# Fitting a minibinder to a DUF952 protein

This site on a DUF952 domain-containing protein from Micromonosporaceae posed a problem of mixed chemistry. Its phenylalanines lay among serines, histidines and charged residues, so a binder had to cover greasy rings without stranding polar groups away from water.

Target sequence: MLIYKILLPAEWAEFESAGRFDGSPFDHSSGFIHCSSRAQVGATALRFFAQEPALVVVALDAGLLGAAVRWEDTSDGGSFPHVYSALPRDAVVAVHHVPGASSVDDVLGRG

Starting 87-residue minibinder: MKEEIVRELLEKVIEKGEVVARYESEDFRIIAFAWRRSNGVLLIVSFFKKRRIKHIPFPLPVPSNNLKPYREKIEKAALEEAERFFR

A model of the two together, with the target as the first chain:
């Protein structure tokens, strides 16, 4: 099963270089890495990243993340996948470079 | 009182320029976070109680590093959301 992380381009550059992602400043403030389902990722990009001129959306194999993935209820509209560990590069199965939050669903293909 | 907590956290982040301000007890957490990015700041207020979570982003109408002009609107919205969440 795939889950998705929205990254700033500089965050993706560091993730790729280091081989792992320890979380955005917001992830650190919450205590877990915020990810999304395919159905959630477009709306999430618009809510939190509308001001960004470019994004990187990575698809992750949730099976490789194992028990670190917890699906937790939010009042934003259902259960979101939260990752209670760093994201290893090996869990990334696709990388999408997106020219802004409104393009996320089109670039990833609507599912 | 949760309203006073929200006001204090927003004071720290908006007026005093703190990046993050949080309140944590055994029962709930409230976090105000000023996510400073190259194109301006995004303020996020988050509520946690048991397994329930709510994040409220406050994007500015225009890119800005200054939240102060928006304090009253942000605070009103955050207090309304706190009332709904902690009801």

All structures and outcomes here were predicted by a structural model, and remain plausible but untested. Each mutant was made from and compared with the reference, the best design up to that point. Residues are the binder's unless assigned to the target; both chains have a Phe48.

## Leu42Glu/Ile53Asn/Ile56Trp

The bottom line on this mutant: predicted binding was about the same, so the reference stayed. On strand 4, Asn53 traded contacts with target Phe32 and Ser75 for a hydrogen bond to target Glu72, while Trp56 lay against target Arg47 and Thr74 through Asp76. Glu42 still touched target Phe48. The binder shifted, and gains may have offset losses.

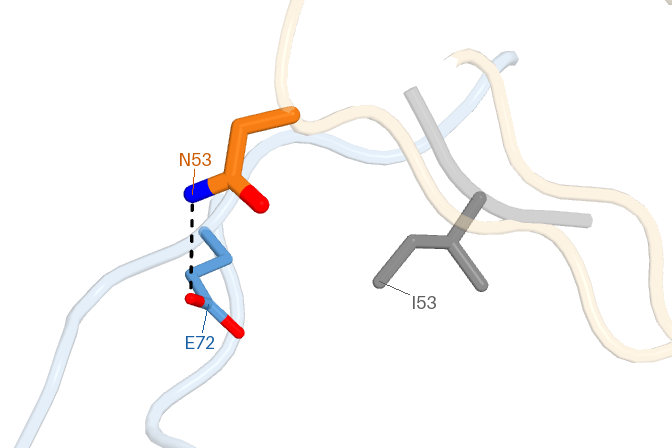
Ile53Asn near target Glu72, with the old side chain gray, the new one orange and the target blue. In every panel, a dashed line is a polar contact in that particular model; the text goes by what most predictions agree on, which may be fewer bonds.

## Glu18Lys/His55Glu

These swaps weakened predicted binding. On strand 4, His55 had covered target Phe26 and Phe48; glutamate instead touched target Phe32 and hydrogen-bonded to target Ser30 as well as His34. Loop residue 18 had no lasting contact either way, but the two effects could not be separated.

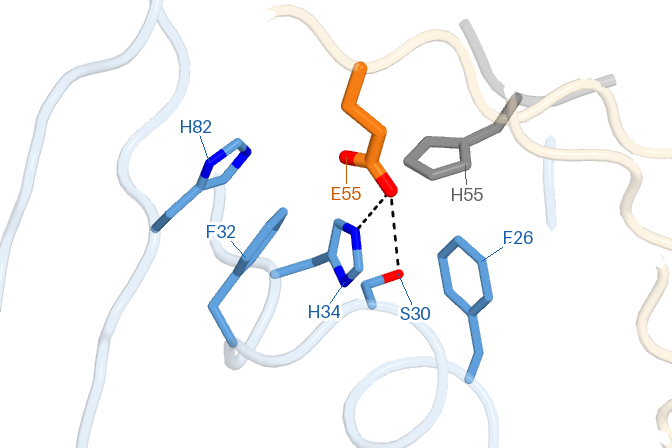
His55Glu among target Phe26, Ser30, Phe32 and His34.

## Ser46Asp/Phe48Leu/Lys54Gly

With these swaps, the binder was expected to bind far less tightly, and it could not be placed reliably. Phe48 on strand 3 had rested against target Ser30 and Phe32, and Lys54 against target Ser75. Losing the ring, loosening strand 4 with glycine or putting aspartate near target Phe26 could each have hurt.

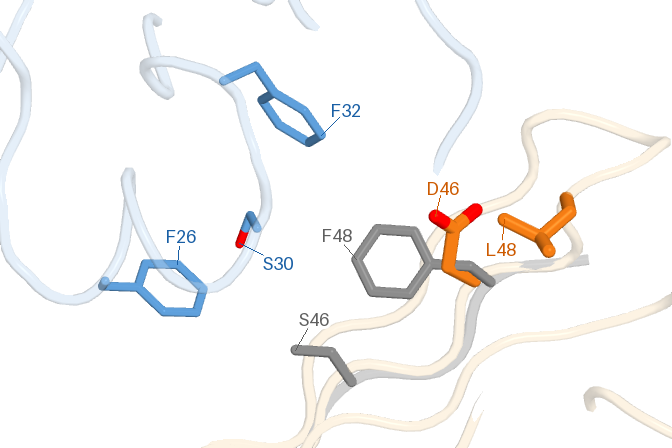
Phe48Leu and Ser46Asp, overlaid on the reference pose, near target Phe26, Ser30 and Phe32.

## Arg22Gln/Trp35Tyr/Ile44Met

The computed call on this mutant: far worse. Trp35 on strand 2 had spanned target Ser24, Pro25, Phe26 and Phe49, whereas the smaller tyrosine reached only the proline. On strand 1, Gln22 lost arginine's hydrogen bond to the target Ser29 backbone. Met44 preserved strand 3's contact with target Phe26 and Phe48.

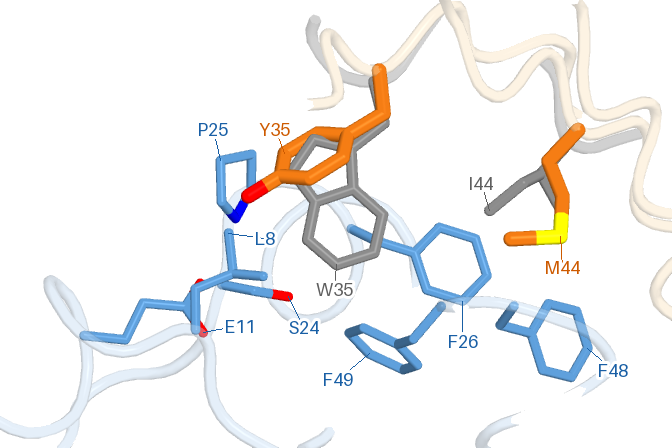
Trp35Tyr and Ile44Met near target Pro25, Phe26, Phe48 and Phe49.

## Asn39Gln/Phe48Gln

One would expect this mutant to bind more weakly than the reference. Gln48 let go of target Ser30 and Phe32, suggesting that an amide replaced the flat, nonpolar ring poorly. Loop residue 39 stayed beside target Gln51, now with a backbone hydrogen bond.

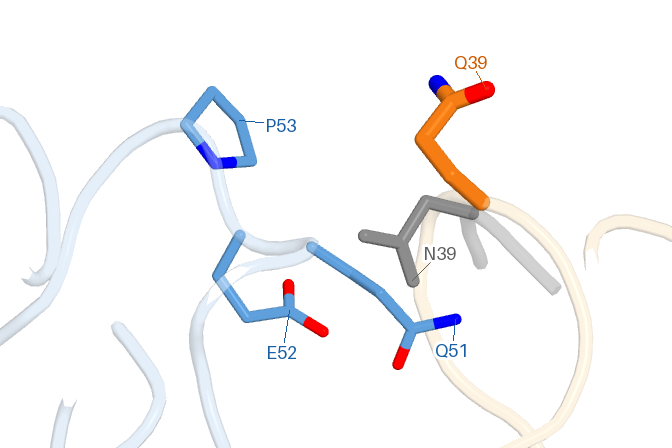
Asn39Gln beside target Gln51, Glu52 and Pro53.

## Leu42Tyr/Phe48Glu/Lys54Ser

All told, this mutant was predicted to bind far more weakly. Tyr42 added a hydrogen bond to the target Phe48 backbone, and Ser54 one to target Ser75. Glu48, however, abandoned target Ser30 and Phe32, a loss that may have outweighed those polar gains.

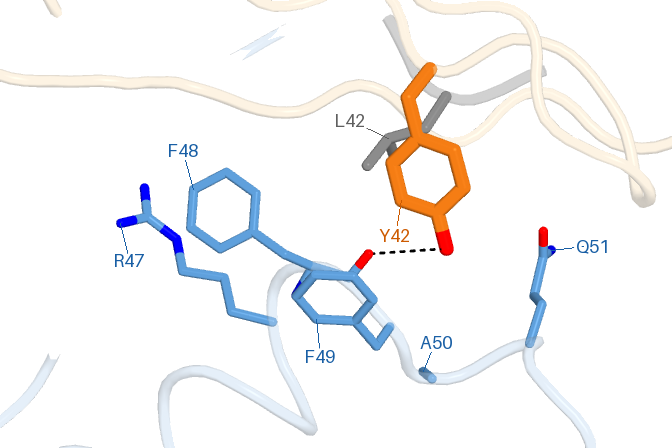
Leu42Tyr beside target Arg47 through Gln51.

## Arg37Gln/Arg51Phe/Pro57Ala

The bottom line here was far poorer predicted binding, with no dependable placement. Loop residue Arg37 had formed a salt bridge with target Glu52, which neutral glutamine cannot do. Pro57 on strand 4 had nestled against target Arg47 and Phe48, while Arg51 only grazed target Asp73.

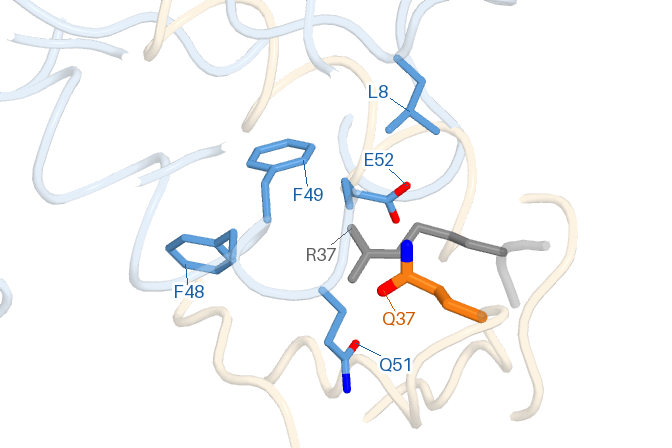
Arg37Gln, overlaid on the reference pose, near target Phe48, Gln51 and Glu52.

## Arg22Leu/Leu42Gln/Pro57Leu

This combination weakened modelled binding. Leucine's side chain could not donate Arg22's hydrogen bond to target Ser29, and polar Gln42 on strand 3 withdrew from target Phe48. Leu57 kept proline's partners, making the other swaps likelier causes.

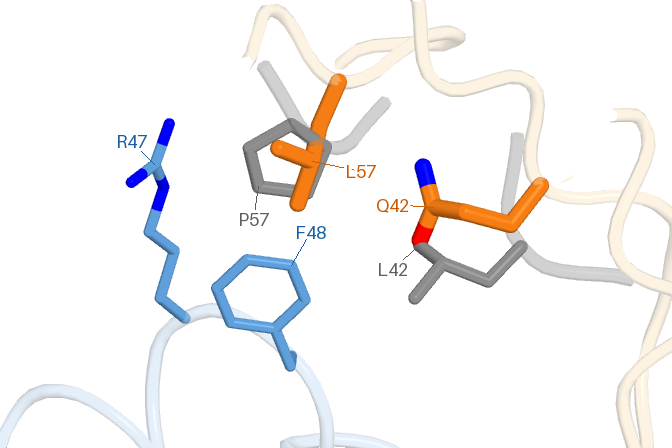
Pro57Leu and Leu42Gln beside target Arg47 and Phe48.

## Arg22Lys/Phe33Tyr

With this pair, much looser binding was expected. Lys22 touched target Ser29 without hydrogen-bonding to its backbone, perhaps lacking arginine's reach. On strand 2, Tyr33 kept target Pro25 and Phe26 but lost that serine, and Trp35 slipped off the proline. Even conservative swaps could be costly.

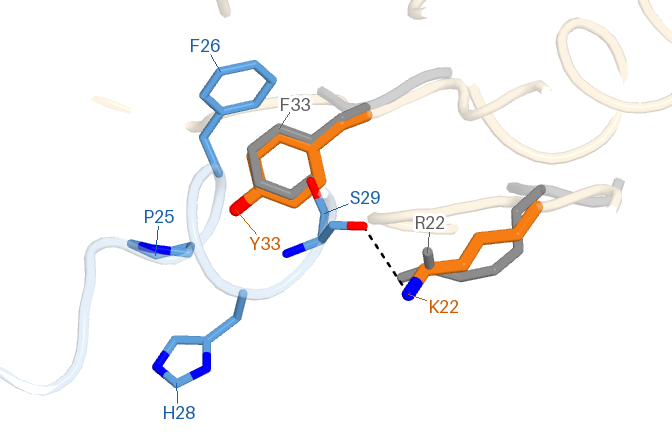
Phe33Tyr and Arg22Lys near target Pro25, Phe26 and Ser29.

## Phe33Met/Asn39Lys/Leu42Arg

The predicted call on these swaps: far worse. Met33 lost target Ser29, and Lys39 moved from target Gln51 to Pro53. Arg42 hydrogen-bonded to the backbone of target Arg47 and Phe48, though holding a charge against that ring may have carried a desolvation cost.

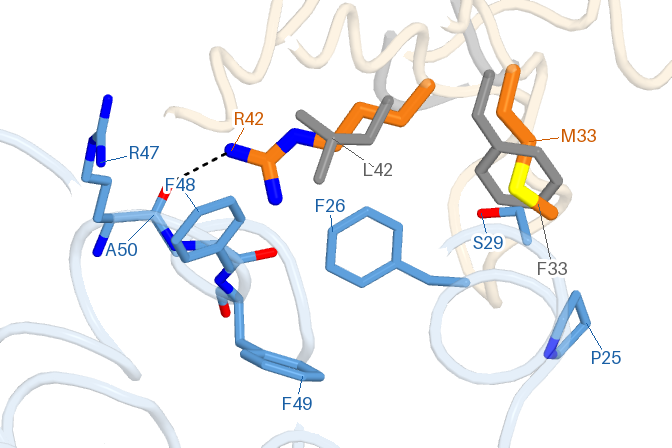
Phe33Met and Leu42Arg with target Pro25, Phe26, Arg47 and Phe48.

## Phe33Gln/Lys54Tyr/Pro59Tyr

One would expect weaker binding from this mutant than from the reference. Gln33 hydrogen-bonded to target Ser29 but left target Pro25, and neighbouring Trp35 lost target Ser24, Phe26 and Phe49. Contacts from Tyr54 to target Asp76 and loop residue Tyr59 to target Gln51 apparently could not repay the lost packing.

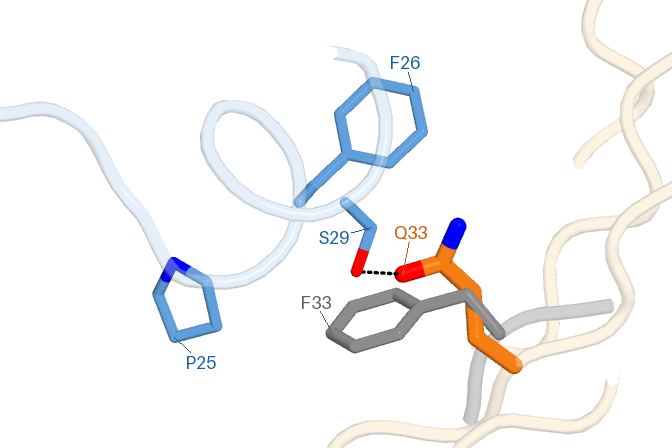
Phe33Gln beside target Pro25, Phe26 and Ser29.

## Asn39Arg/Lys54His/His55Glu

All told, this mutant was predicted to bind far more strongly, and it became the reference. Arg39 reached target Pro53 as well as Gln51, and His54 added a hydrogen bond to target Ser75. Glu55 retained contact with target Phe26 and hydrogen bonds to target His34 and Arg47, the latter involving backbone.

His55Glu had fared worse alongside Glu18Lys, so its companions evidently mattered, though no single swap could be credited.

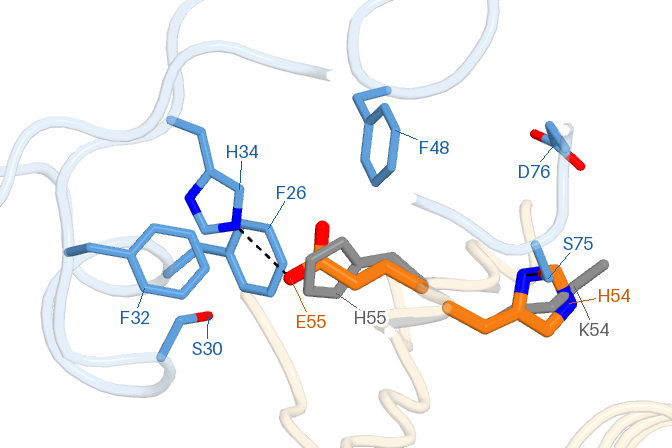
His55Glu and Lys54His near target Phe26, His34 and Ser75.

## Phe33Leu/Arg84Leu

The bottom line on this pair: improved predicted binding, and both swaps were carried forward. Leu33 still covered target Pro25 and Phe26, while Ile31 took up contact with target Ser29 and Arg37 reached target Leu8. Compact leucine may have let its neighbours settle, although Leu84, on helix 2 without lasting target contact, could also have contributed.

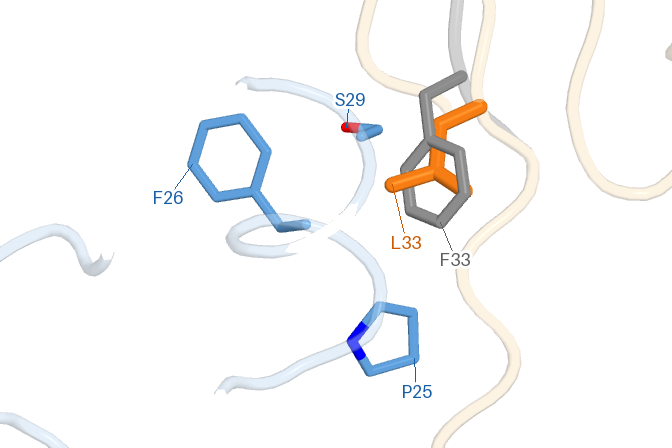
Phe33Leu beside target Pro25, Phe26 and Ser29.

## Arg22Leu/Arg37Lys/Ile53Leu

These swaps greatly weakened predicted binding. Lys37 reproduced arginine's contacts, but Leu22 lost the bond to target Ser29. The binder shifted, and Leu53 held only target Thr74, giving up target Phe32, Glu72 and the backbone pairing with target Ser75. Beta-branched isoleucine may have supported that pairing better.

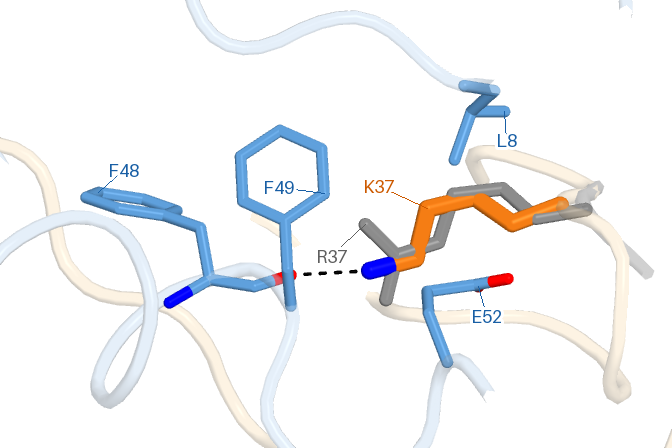
Arg37Lys among target Leu8, Phe48, Phe49 and Glu52.

## Arg51Lys/Ile53Gly/Pro57Lys

With these swaps, the binder was expected to hold far less tightly. Gly53, flexible and without a side chain, lost isoleucine's packing and backbone pairing, and His54 lost its hydrogen bond to target Ser75. Lys57 reached target Phe26, while loop residue Lys51 found no lasting partner.

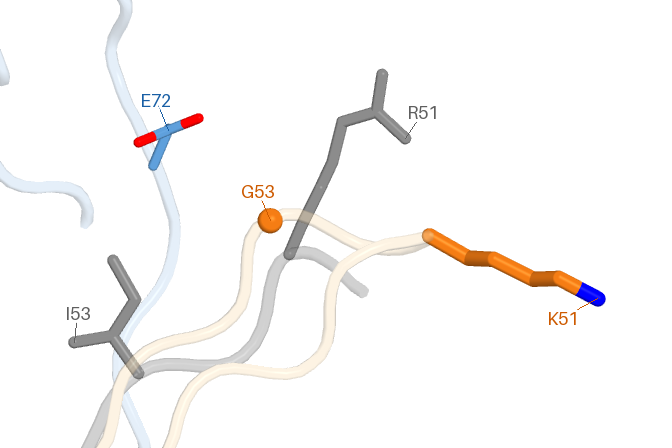
Ile53Gly and Arg51Lys with target Glu72.

## Trp35Tyr/Glu55Arg

The computed call on this pair: far worse. Tyr35 gained target Leu8 and a hydrogen bond to target Glu11, but lost target Phe49. Arg55 touched only target Phe32, which Phe48 and Ile53 both vacated. Glutamate's bonds to target Ser30 and His34 disappeared, plausibly because arginine's side chain is longer and cannot accept hydrogen bonds.

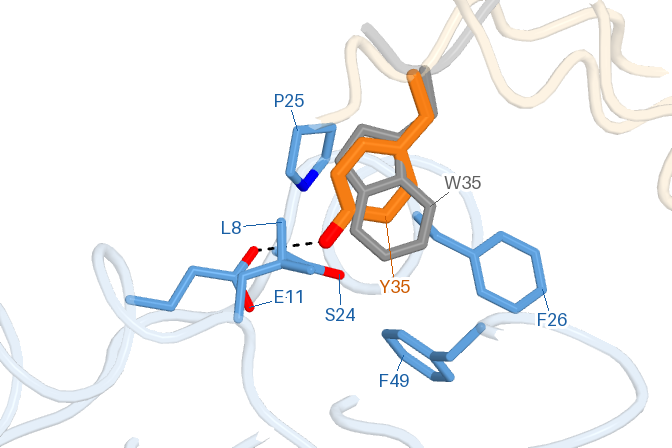
Trp35Tyr among target Leu8, Glu11, Pro25, Phe26 and Phe49.

## Arg51Ala/Pro57Trp

One would expect this mutant to bind far more weakly than the reference. Ala51 gave up only a glancing contact with target Asp73. Trp57 reached target Phe26, but Phe48 left target Phe32 and Ile53 lost its backbone pairing, suggesting that the bulky indole displaced the sheet.

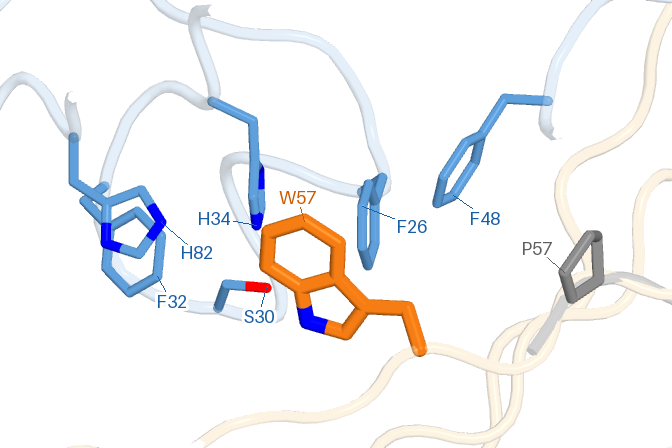
Pro57Trp with target Phe26, Phe32, His34 and Phe48.

## Arg39Lys/Glu55Arg

All told, modelled binding was far weaker with these swaps. Lys39 lost target Pro53, and Arg55 left target Phe26, Ser30 and His34 for a salt bridge with target Asp76. Ile53 and His54 both lost hydrogen bonds to target Ser75, so the new ion pair seemingly came at its neighbours' expense.

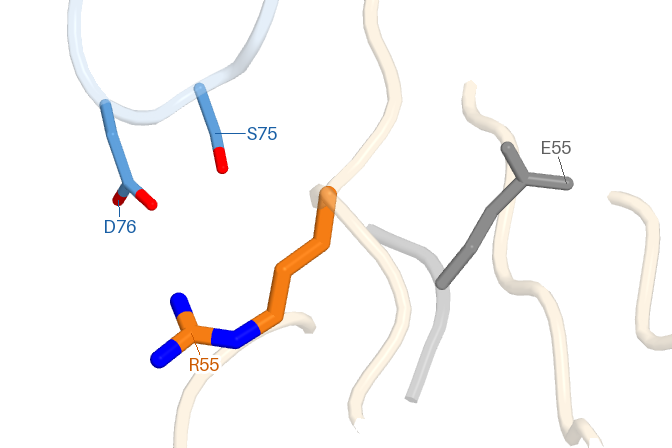
Glu55Arg near target Ser75 and Asp76.

## What this target wants from a binder

The best design carried Phe33Leu/Asn39Arg/Lys54His/His55Glu/Arg84Leu. It was predicted to bind far better than the start, with a confidently modelled interface.

Final sequence: MKEEIVRELLEKVIEKGEVVARYESEDFRIIALAWRRSRGVLLIVSFFKKRRIHEIPFPLPVPSNNLKPYREKIEKAALEEAELFFR

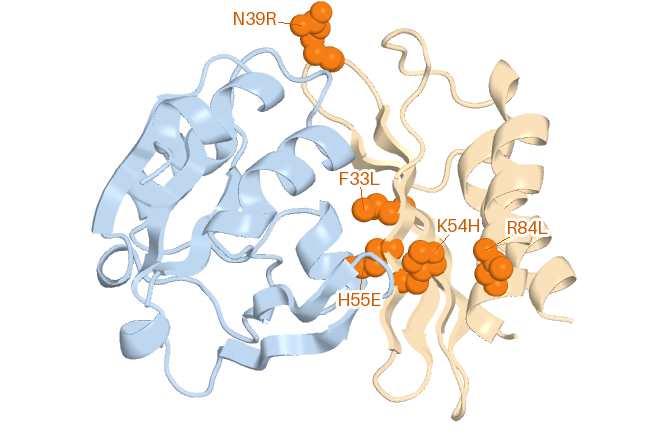
The final complex, with the target pale blue, the binder pale orange and the changed side chains as orange spheres.

The predictions favored a largely nonpolar sheet over the target's rings: Leu33 and broad Trp35 on target Pro25 and Phe26, Leu42, Ile44 and compact Pro57 around target Phe48, and aromatic Phe48 with beta-branched Ile53 on target Phe32.

They also favored well-placed polar partners. Arg22 donated to the target Ser29 backbone, positive Arg37 paired with target Glu52, and Glu55 hydrogen-bonded to target Ser30 and His34. His54 and the Ile53 backbone held target Ser75, while long Arg39 reached target Pro53.

Because swaps always came in groups, these preferences remained inferences. The predictions disfavored mutants that replaced Arg22, Phe48 or Pro57, shrank Trp35, or put glycine in strand 4 or arginine at position 55. New hydrogen bonds generally did not rescue a mutant that had lost established packing.